# Tuning an antibody Fv against a Bradyrhizobium DUF551 protein

How do you grip a surface made largely of short aliphatic side chains, prolines and backbone, with polar groups scattered among them? That is the problem posed by this site on a DUF551 domain-containing protein from Bradyrhizobium. Burying hydrocarbon pays only if the shapes match, and polar groups that lose their water need new partners.

Target sequence: MCSAALRDGWLPIALAPDDCDLDLGQVCTAGIEALRFPCRRKSGIWYNVWTDEPLLIHPTHWKSWRA

Starting Fv: VH: QVQLQQPGAEVVKPGASVRLSCKASGYTFTDYVMNWVKQRPGQGLEWIGNIVLVLGSINHNEKFKSKATLTADTSSSTAYMQLSSLTSDDSAVYYCARADLEYNKFDYWGQGTTLTVSS VL: DVQMTQSPASLSVSVGETVTITCRASENIYNFLAWYQQKQGKSPQLLVYAASNLAAGVPSRFSGSGSGTQYSLKINSLQSEDFGSYYCQHTDILPETFGSGTKLEIK

In silico complex, binder last:
Amino acid sequence: MCSAALRDGWLPIALAPDDCDLDLGQVCTAGIEALRFPCRRKSGIWYNVWTDEPLLIHPTHWKSWRA
Amino acid sequence: QVQLQQPGAEVVKPGASVRLSCKASGYTFTDYVMNWVKQRPGQGLEWIGNIVLVLGSINHNEKFKSKATLTADTSSSTAYMQLSSLTSDDSAVYYCARADLEYNKFDYWGQGTTLTVSS
Amino acid sequence: DVQMTQSPASLSVSVGETVTITCRASENIYNFLAWYQQKQGKSPQLLVYAASNLAAGVPSRFSGSGSGTQYSLKINSLQSEDFGSYYCQHTDILPETFGSGTKLEIK
């Protein structure tokens, strides 16, 4: 599931999988601004994978996290 | 040419289940998302859920989570939706609609299957 | 869930007039907004995606605009073939909700 091959570039957040390490971004005036850590959605809540802390964010785009 | 083929009509009895099909042609099936949409007579559109085929993931509108089971057969490029425990409230037109990955736009729709749940 | 409030519910207008249909989202949907036309007895057809991009084959008299929570579909110089129902849809976060629709009737 999380390791499926995907095309390059940002994808709409509605298509993001649950329970996967993702790179999240938010559209802004300068383009899509990425978070600098892997995120994972569990039960409708985004978490910082490194800290396991919940995030209050509205991401607009995602792609698979690449270490 | 992109086409999504659906049966025109299905008639079933209350309490039964039905499996609706949507056969895709004219594009690479697994590069897109397949959505299902309900429309009761004279009513608006309701999003049921989708399959993101490249990921193998399924998303539901919570309203339909226990009613609809979404599957796909990549070898035949066919998406399926099974509706269970049918009641008259399930009588509607059901559309399949593909969406792209870049914009999530529903650019091609099937012609819809008219489901009639009647004794 | 994001709620979509579409207005008006219906309009009766003459050929050649300009029509504007609006959708309001309960929260920012970041231009993840599409518009569809549905003629009676037919499947919906995509008109606009990402708030303002015209879909392939759609006449230039159609245009979409808006941002944030407010979005509009404009039809300039209405033609007789434009009658039918119009729906907005957000595709930001799940579930991907449609507006309630606008029935456009030609006088």
């Amino acid at each position: 599931m999380c390791s499926a091959a995907l095309r390059d570039g940002w994808l709409p957040i509605a298509l993001a999988p649950d329970d996967c390490d993702l790179d999240l971004g938010q559209v802004c005036t300068a383009g899509i601004e990425a978070l600098r850590f892997p995120c994972r959605r569990k039960s409708g809540i985004w978490y910082n994978v490194w800290t396991d802390e919940p995030l209050l964010i509205h991401p607009t785009h995602w792609k698979s996290w690449r270490a | 040419q992109v086409q999504l083929q659906q049966p025109g009509a299905e008639v079933v009895k209350p309490g039964a289940s039905v499996r609706l099909s949507c056969k895709a042609s004219g594009y690479t099936f697994t590069d897109y998302v397949m959505n299902w949409v309900k429309q009761r007579p004279g009513q608006g559109l309701e999003w049921i859920g989708n399959i993101v085929l490249v990921l193998g993931s399924i998303n539901h509108n919570e309203k339909f989570k226990s009613k609809a089971t979404l599957t796909a057969d990549t070898s035949s490029s066919t998406a399926y939706m099974q509706l269970s425990s049918l009641t008259s409230d399930d009588s509607a037109v059901y559309y399949c609609a593909r969406a792209d990955l870049e914009y999530n736009k529903f650019d091609y729709w099937g012609q819809g299957t008219t489901l009639t749940v009647s004794s | 869930d994001v709620q979509m409030t579409q207005s008006p519910a219906s309009l009766s207008v003459s050929v050649g007039e300009t029509v504007t249909i609006t959708c309001r989202a309960s929260e920012n949907i970041y231009n993840f907004l599409a518009w569809y036309q549905q003629k009676q007895g037919k499947s919906p057809q995509l008109l606009v995606y990402a708030a303002s991009n015209l879909a392939a084959g759609v006449p230039s008299r159609f245009s979409g605009s808006g941002s944030g929570t407010q979005y509009s579909l404009k039809i300039n110089s209405l033609q007789s073939e434009d009658f039918g129902s119009y729906y907005c849809q957000h595709t930001d976060i799940l579930p991907e909700t449609f507006g309630s629709g606008t029935k456009l009737e030609i006088k």

Residues are numbered sequentially along each chain, not by an antibody scheme. The structures and every gain or loss of binding described here are computed, and no experiment has checked them.

In the starting model, heavy-chain V33 and N104 rest against target L15, while heavy-chain V54 and L55 cover target L6. The light chain lies over target P12, A14, V27, H58 and T60. Each step mutates the parent sequence, meaning the best design so far, and is compared with it.

## Step 1

Heavy-chain V52→H with light-chain F32→Y scores far below the parent sequence. V52 in CDR-H2 only grazes target L15, while F32 in CDR-L1 lies against target P12 and T60. The variant cannot be placed reliably on the target. Both mutations add polar atoms near hydrocarbon, which may be costly, but their effects cannot be separated.

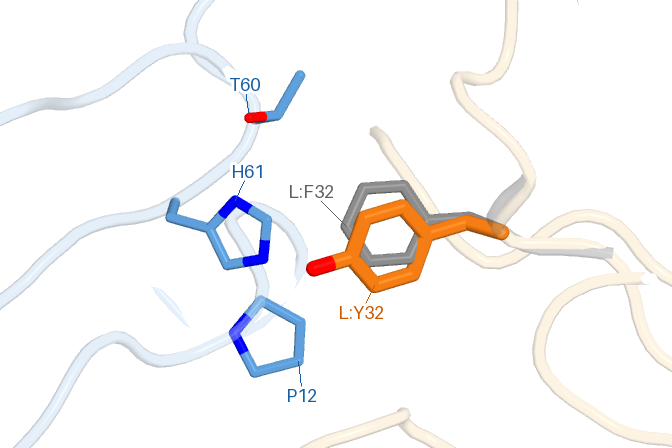
Light-chain F32→Y, laid onto the earlier pose, near target P12, T60 and H61, with the old side chain gray, the new one orange and target residues blue. Dashes in these pictures mark polar contacts in a single prediction; the text follows the consensus of the predictions, so the two can differ.

## Step 2

Heavy-chain D100→L and N104→P, both in CDR-H3, are predicted to impair binding severely. D100 skims target L15, and N104 sits against target P12 and L15. The mutant's binding mode is uncertain. Proline removes a backbone NH and leucine removes a charge, so either could alter the loop's shape.

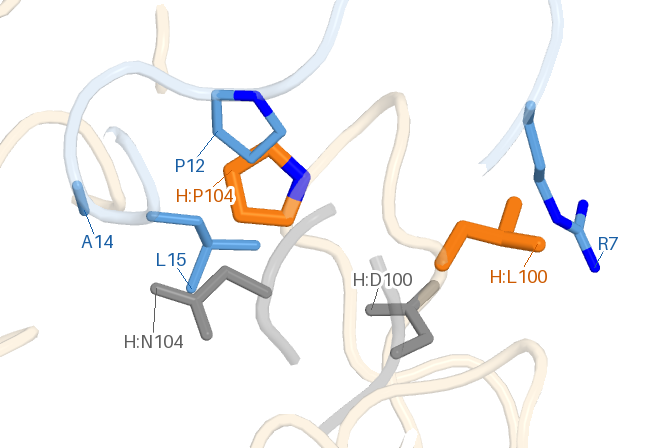
Heavy-chain N104→P and D100→L with target R7, P12, A14 and L15.

## Step 3

The light-chain pair F32→M and T91→V scores below the parent sequence. The F32 ring covers target P12 and T60, whereas T91 in CDR-L3 hardly reaches target A14. No dependable complex emerges. Flexible methionine may be a poor substitute for a flat ring, though losing the threonine hydroxyl could also matter.

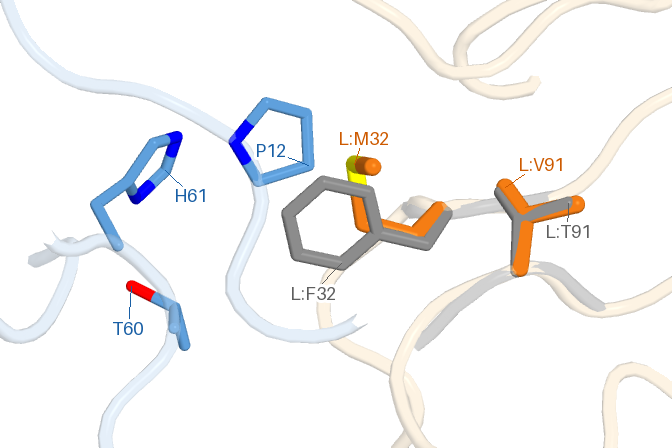
Light-chain F32→M and T91→V, laid onto the earlier pose, with target P12, T60 and H61.

## Step 4

Combining heavy-chain L101→F with light-chain E96→G is predicted to impair binding greatly. L101 in CDR-H3 brushes target R7, L11, P12 and L15, and E96 in CDR-L3 rests on target A14. With the variant's position unresolved, I can only suggest that the ring crowds its neighbours or that glycine leaves a gap.

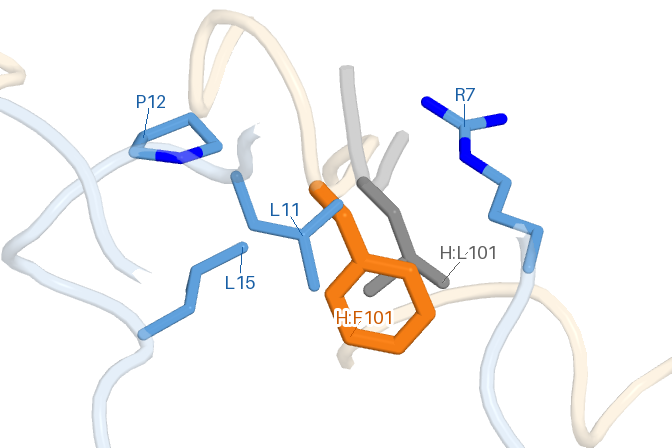
Heavy-chain L101→F, laid onto the earlier pose, beside target R7, L11, P12 and L15.

## Step 5

Heavy-chain N59→D alone scores below the parent sequence. This CDR-H2 asparagine has just a marginal contact with target A14, and the mutant has no trustworthy placement. Aspartate keeps the shape but adds charge and loses the amide's hydrogen-bond donor. That amide may be useful, although the contacts do not show how.

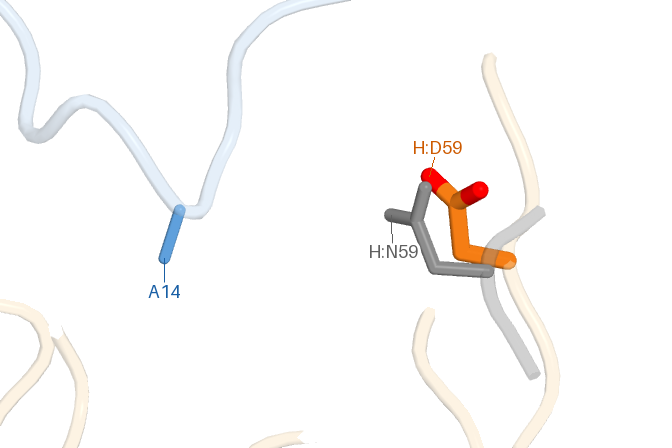
Heavy-chain N59→D near target A14.

## Step 6

Heavy-chain N59→P together with light-chain E96→Q is predicted to impair binding. Both original residues face target A14, N59 loosely and E96 more closely, and the new contacts cannot be established. Proline also discards the asparagine amide, consistent with step 5, but the glutamine may share the blame.

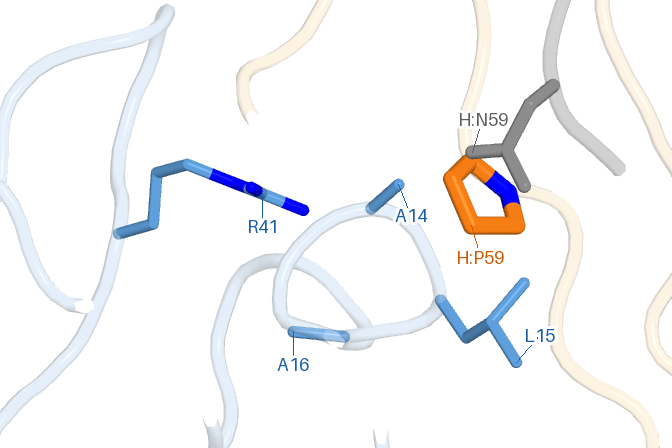
Heavy-chain N59→P with target A14, L15, A16 and R41.

## Step 7

With heavy-chain V33→L and light-chain L94→H, the design scores far below the parent sequence. V33 in CDR-H1 meets target L15, and L94 in CDR-L3 meets target A14. The variant does not settle into a credible pose. A longer side chain or a polar ring could each upset these small aliphatic contacts.

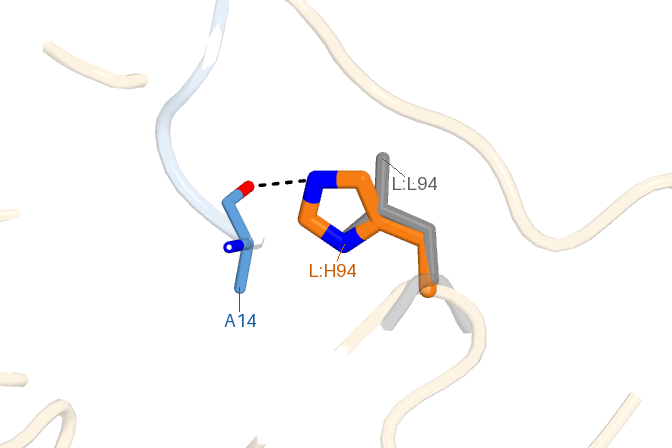
Light-chain L94→H near target A14.

## Step 8

The single mutation heavy-chain E102→Y is predicted to impair binding sharply. E102 in CDR-H3 lies at the edge of target R7 and P12, and where the tyrosine variant would sit is unclear. An acid complements arginine, so the loss of charge attraction is a plausible cause, as is the ring's bulk.

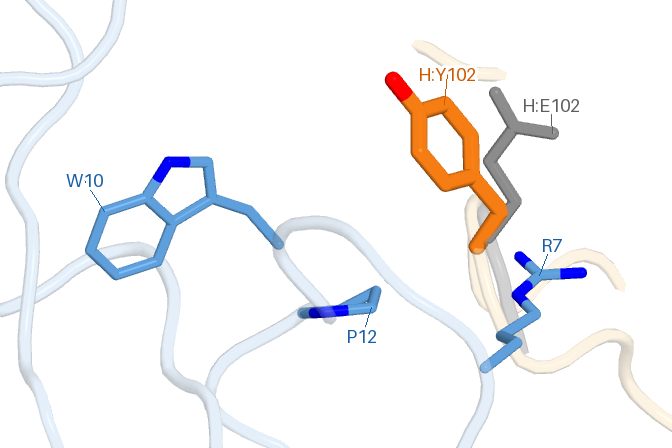
Heavy-chain E102→Y, laid onto the earlier pose, with target R7, W10 and P12.

## Step 9

Light-chain D92→F is predicted to improve binding, and it becomes part of the parent sequence. D92 in CDR-L3 hydrogen-bonds to target H58 and makes a backbone-to-backbone hydrogen bond with target A14. Phenylalanine keeps the backbone bond, gives up the one to H58 and lays its ring against target I13 and T60. Light-chain Y30 also loses its contact with target H58.

The likely lesson is that covering isoleucine and threonine with a ring is worth more here than those histidine contacts, especially since a carboxylate is expensive to strip of water.

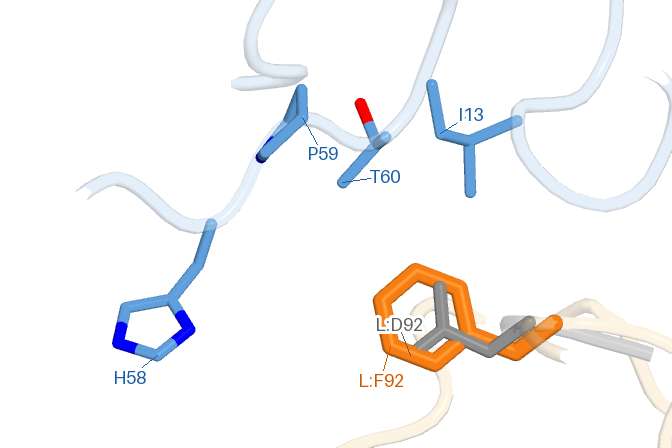
Light-chain D92→F among target I13, H58, P59 and T60.

## Step 10

Heavy-chain D100→L, now on its own, scores far below the updated parent sequence. The aspartate makes only glancing contact with target L15, and the leucine variant cannot be positioned with confidence. Direct contacts do not explain so large a loss; D100 may help organize CDR-H3. This mutation could have been enough to cause the drop in step 2.

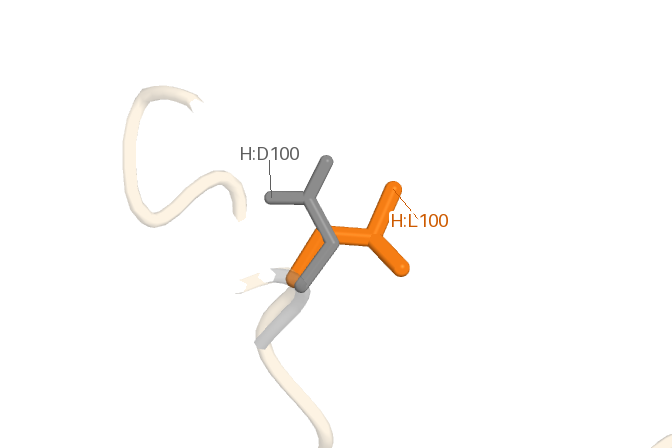
Heavy-chain D100→L, laid onto the earlier pose, with no target residue close enough to be drawn.

## Step 11

Heavy-chain V52→I plus light-chain E96→L scores above the parent sequence, and both mutations are carried forward. Valine only grazes target L15, whereas isoleucine, with one more carbon, fits against it. Light-chain residue 96 now has only a faint contact with target A14, whether it is glutamate or leucine. The closer fit at L15 is the visible change, but removing a charge near a nonpolar patch may contribute too.

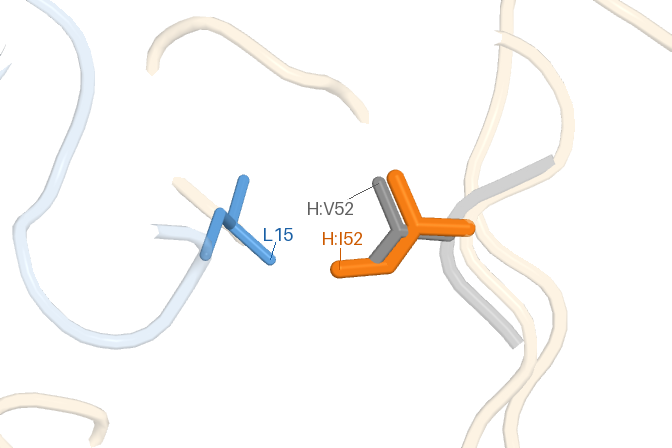
Heavy-chain V52→I beside target L15.

## Step 12

Heavy-chain I52→W is predicted to impair binding drastically. The isoleucine nestles against target L15, while the tryptophan variant gives no reliable complex. The indole is probably too large. Read alongside the histidine in step 1, this suggests a space suited to a compact aliphatic side chain.

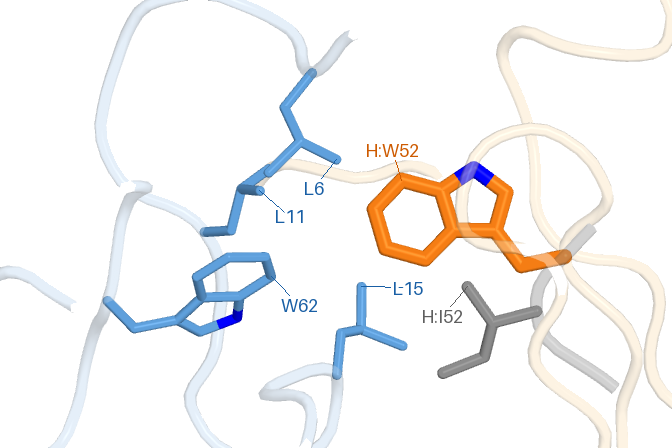
Heavy-chain I52→W with target L6, L11, L15 and W62.

## Step 13

Reverting heavy-chain I52→V while adding light-chain T91→G scores below the parent sequence. The contact between heavy-chain residue 52 and target L15 becomes marginal again, and light-chain residue 91 stays on the fringe of target A14. This supports a role for isoleucine's extra carbon, although glycine could also loosen CDR-L3.

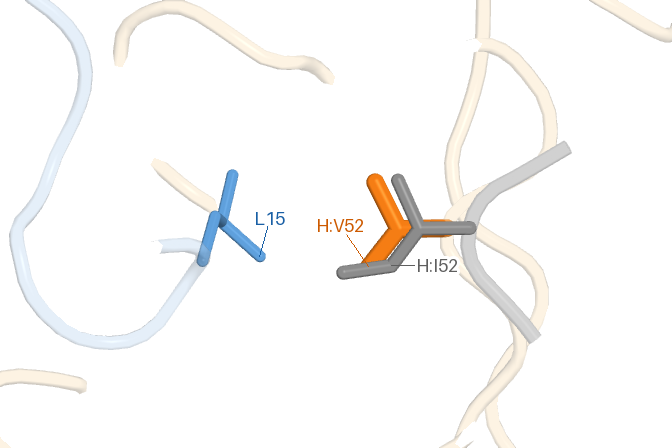
Heavy-chain I52→V beside target L15.

## Step 14

Heavy-chain L55→I and light-chain L94→F together are predicted to impair binding heavily. L55 in CDR-H2 fits against target L6, P17 and W62, while L94 by now just brushes target A14. The variant's placement is unreliable. Isoleucine branches closer to the backbone and may miss leucine's fit, or a ring at light-chain 94, as in step 7, may be too bulky.

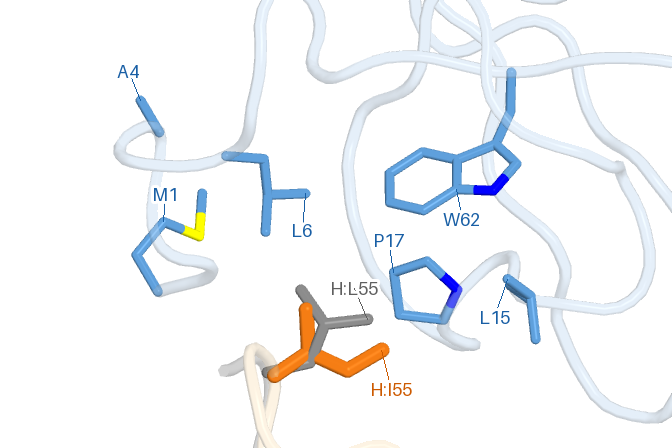
Heavy-chain L55→I with target residues including L6, L15, P17 and W62.

## Step 15

Heavy-chain L101→Y paired with light-chain F32→S lands far below the parent sequence in score. L101 lightly touches target L6, L11, P12 and L15, and F32 now spans target P12, T60 and H61. No convincing pose results. Serine is too small to cover that surface, and tyrosine may crowd CDR-H3 as phenylalanine may in step 4.

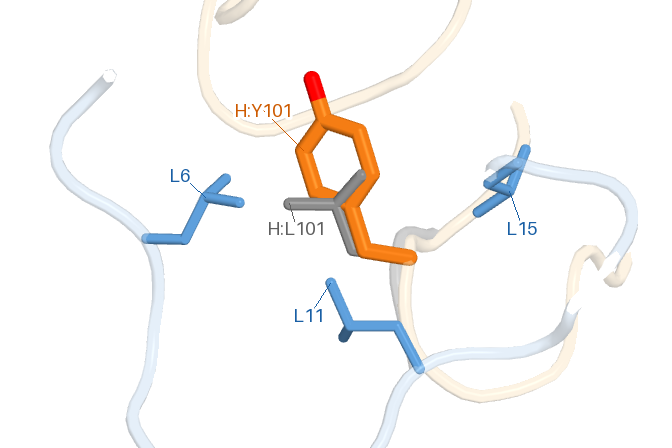
Heavy-chain L101→Y, laid onto the earlier pose, near target L6, L11 and L15.

## Step 16

Heavy-chain Y103→D with light-chain F92→Y is predicted to improve binding, so both enter the parent sequence. Heavy-chain residue 103 in CDR-H3 only skirts target P12, before and after. Light-chain Y92 retains the ring contacts with target I13 and T60 and the backbone bond to target A14, and adds a hydrogen bond to the backbone of target P59.

A hydroxyl that finds a partner while the ring stays in place is an attractive explanation. However, neither mutation is tested alone, so the aspartate may deserve some of the credit.

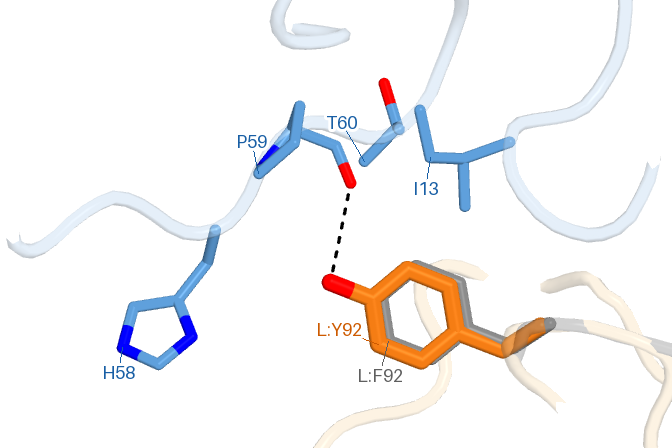
Light-chain F92→Y among target I13, H58, P59 and T60.

## Step 17

Heavy-chain D31→Q and light-chain Y30→L score far below the parent sequence. Heavy-chain residue 31 in CDR-H1 stays in slight contact with target R7, but loses its negative charge. Light-chain Y30 in CDR-L1 covers target V27 and T60, whereas leucine keeps only T60. Heavy-chain L55 also loses contact with target P17. Reduced packing and weaker attraction to the arginine are both plausible causes.

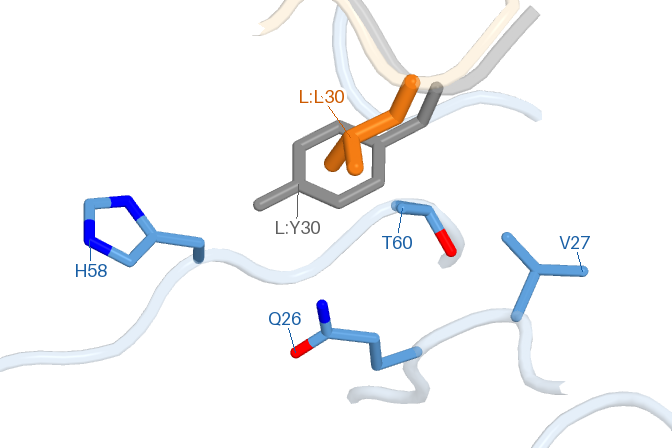
Light-chain Y30→L with target Q26, V27, H58 and T60.

## What this target wants from a binder

The best design comes from step 16 and scores far above the start, with a confidently modelled interface. It carries heavy-chain V52→I and Y103→D, and light-chain D92→Y and E96→L.

Final Fv: VH: QVQLQQPGAEVVKPGASVRLSCKASGYTFTDYVMNWVKQRPGQGLEWIGNIILVLGSINHNEKFKSKATLTADTSSSTAYMQLSSLTSDDSAVYYCARADLEDNKFDYWGQGTTLTVSS VL: DVQMTQSPASLSVSVGETVTITCRASENIYNFLAWYQQKQGKSPQLLVYAASNLAAGVPSRFSGSGSGTQYSLKINSLQSEDFGSYYCQHTYILPLTFGSGTKLEIK

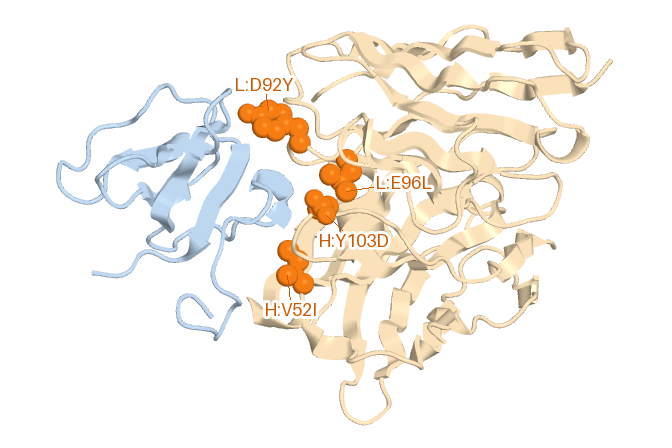
The final complex, with the target pale blue, the binder pale orange and side chains that differ from the start as orange spheres.

On the heavy chain, the predictions favor closely fitted aliphatic side chains: V33 and I52 against target L15, V54 against target L6, and L55 against target L6, P17 and W62. Heavy-chain N104 also rests on target L15. Beside this patch they favor an acid, heavy-chain E102, which forms a salt bridge with target R7 in the final model.

On the light chain they favor aromatic rings around target T60, with Y30 also reaching target V27, F32 reaching target P12 and H61, and Y92 reaching target I13. Light-chain 92 has the clearest evidence for a ring, and tyrosine there combines packing with hydrogen bonds to the target backbone at A14 and P59.

The predictions argue against tryptophan at heavy-chain 52 and against heavy-chain N59→D, D100→L and E102→Y, so a residue with little target contact is not necessarily free to change. More tentatively, since the evidence comes from paired mutations, avoid rings at heavy-chain 101 and light-chain 94, and leave light-chain Y30 and F32 as they are.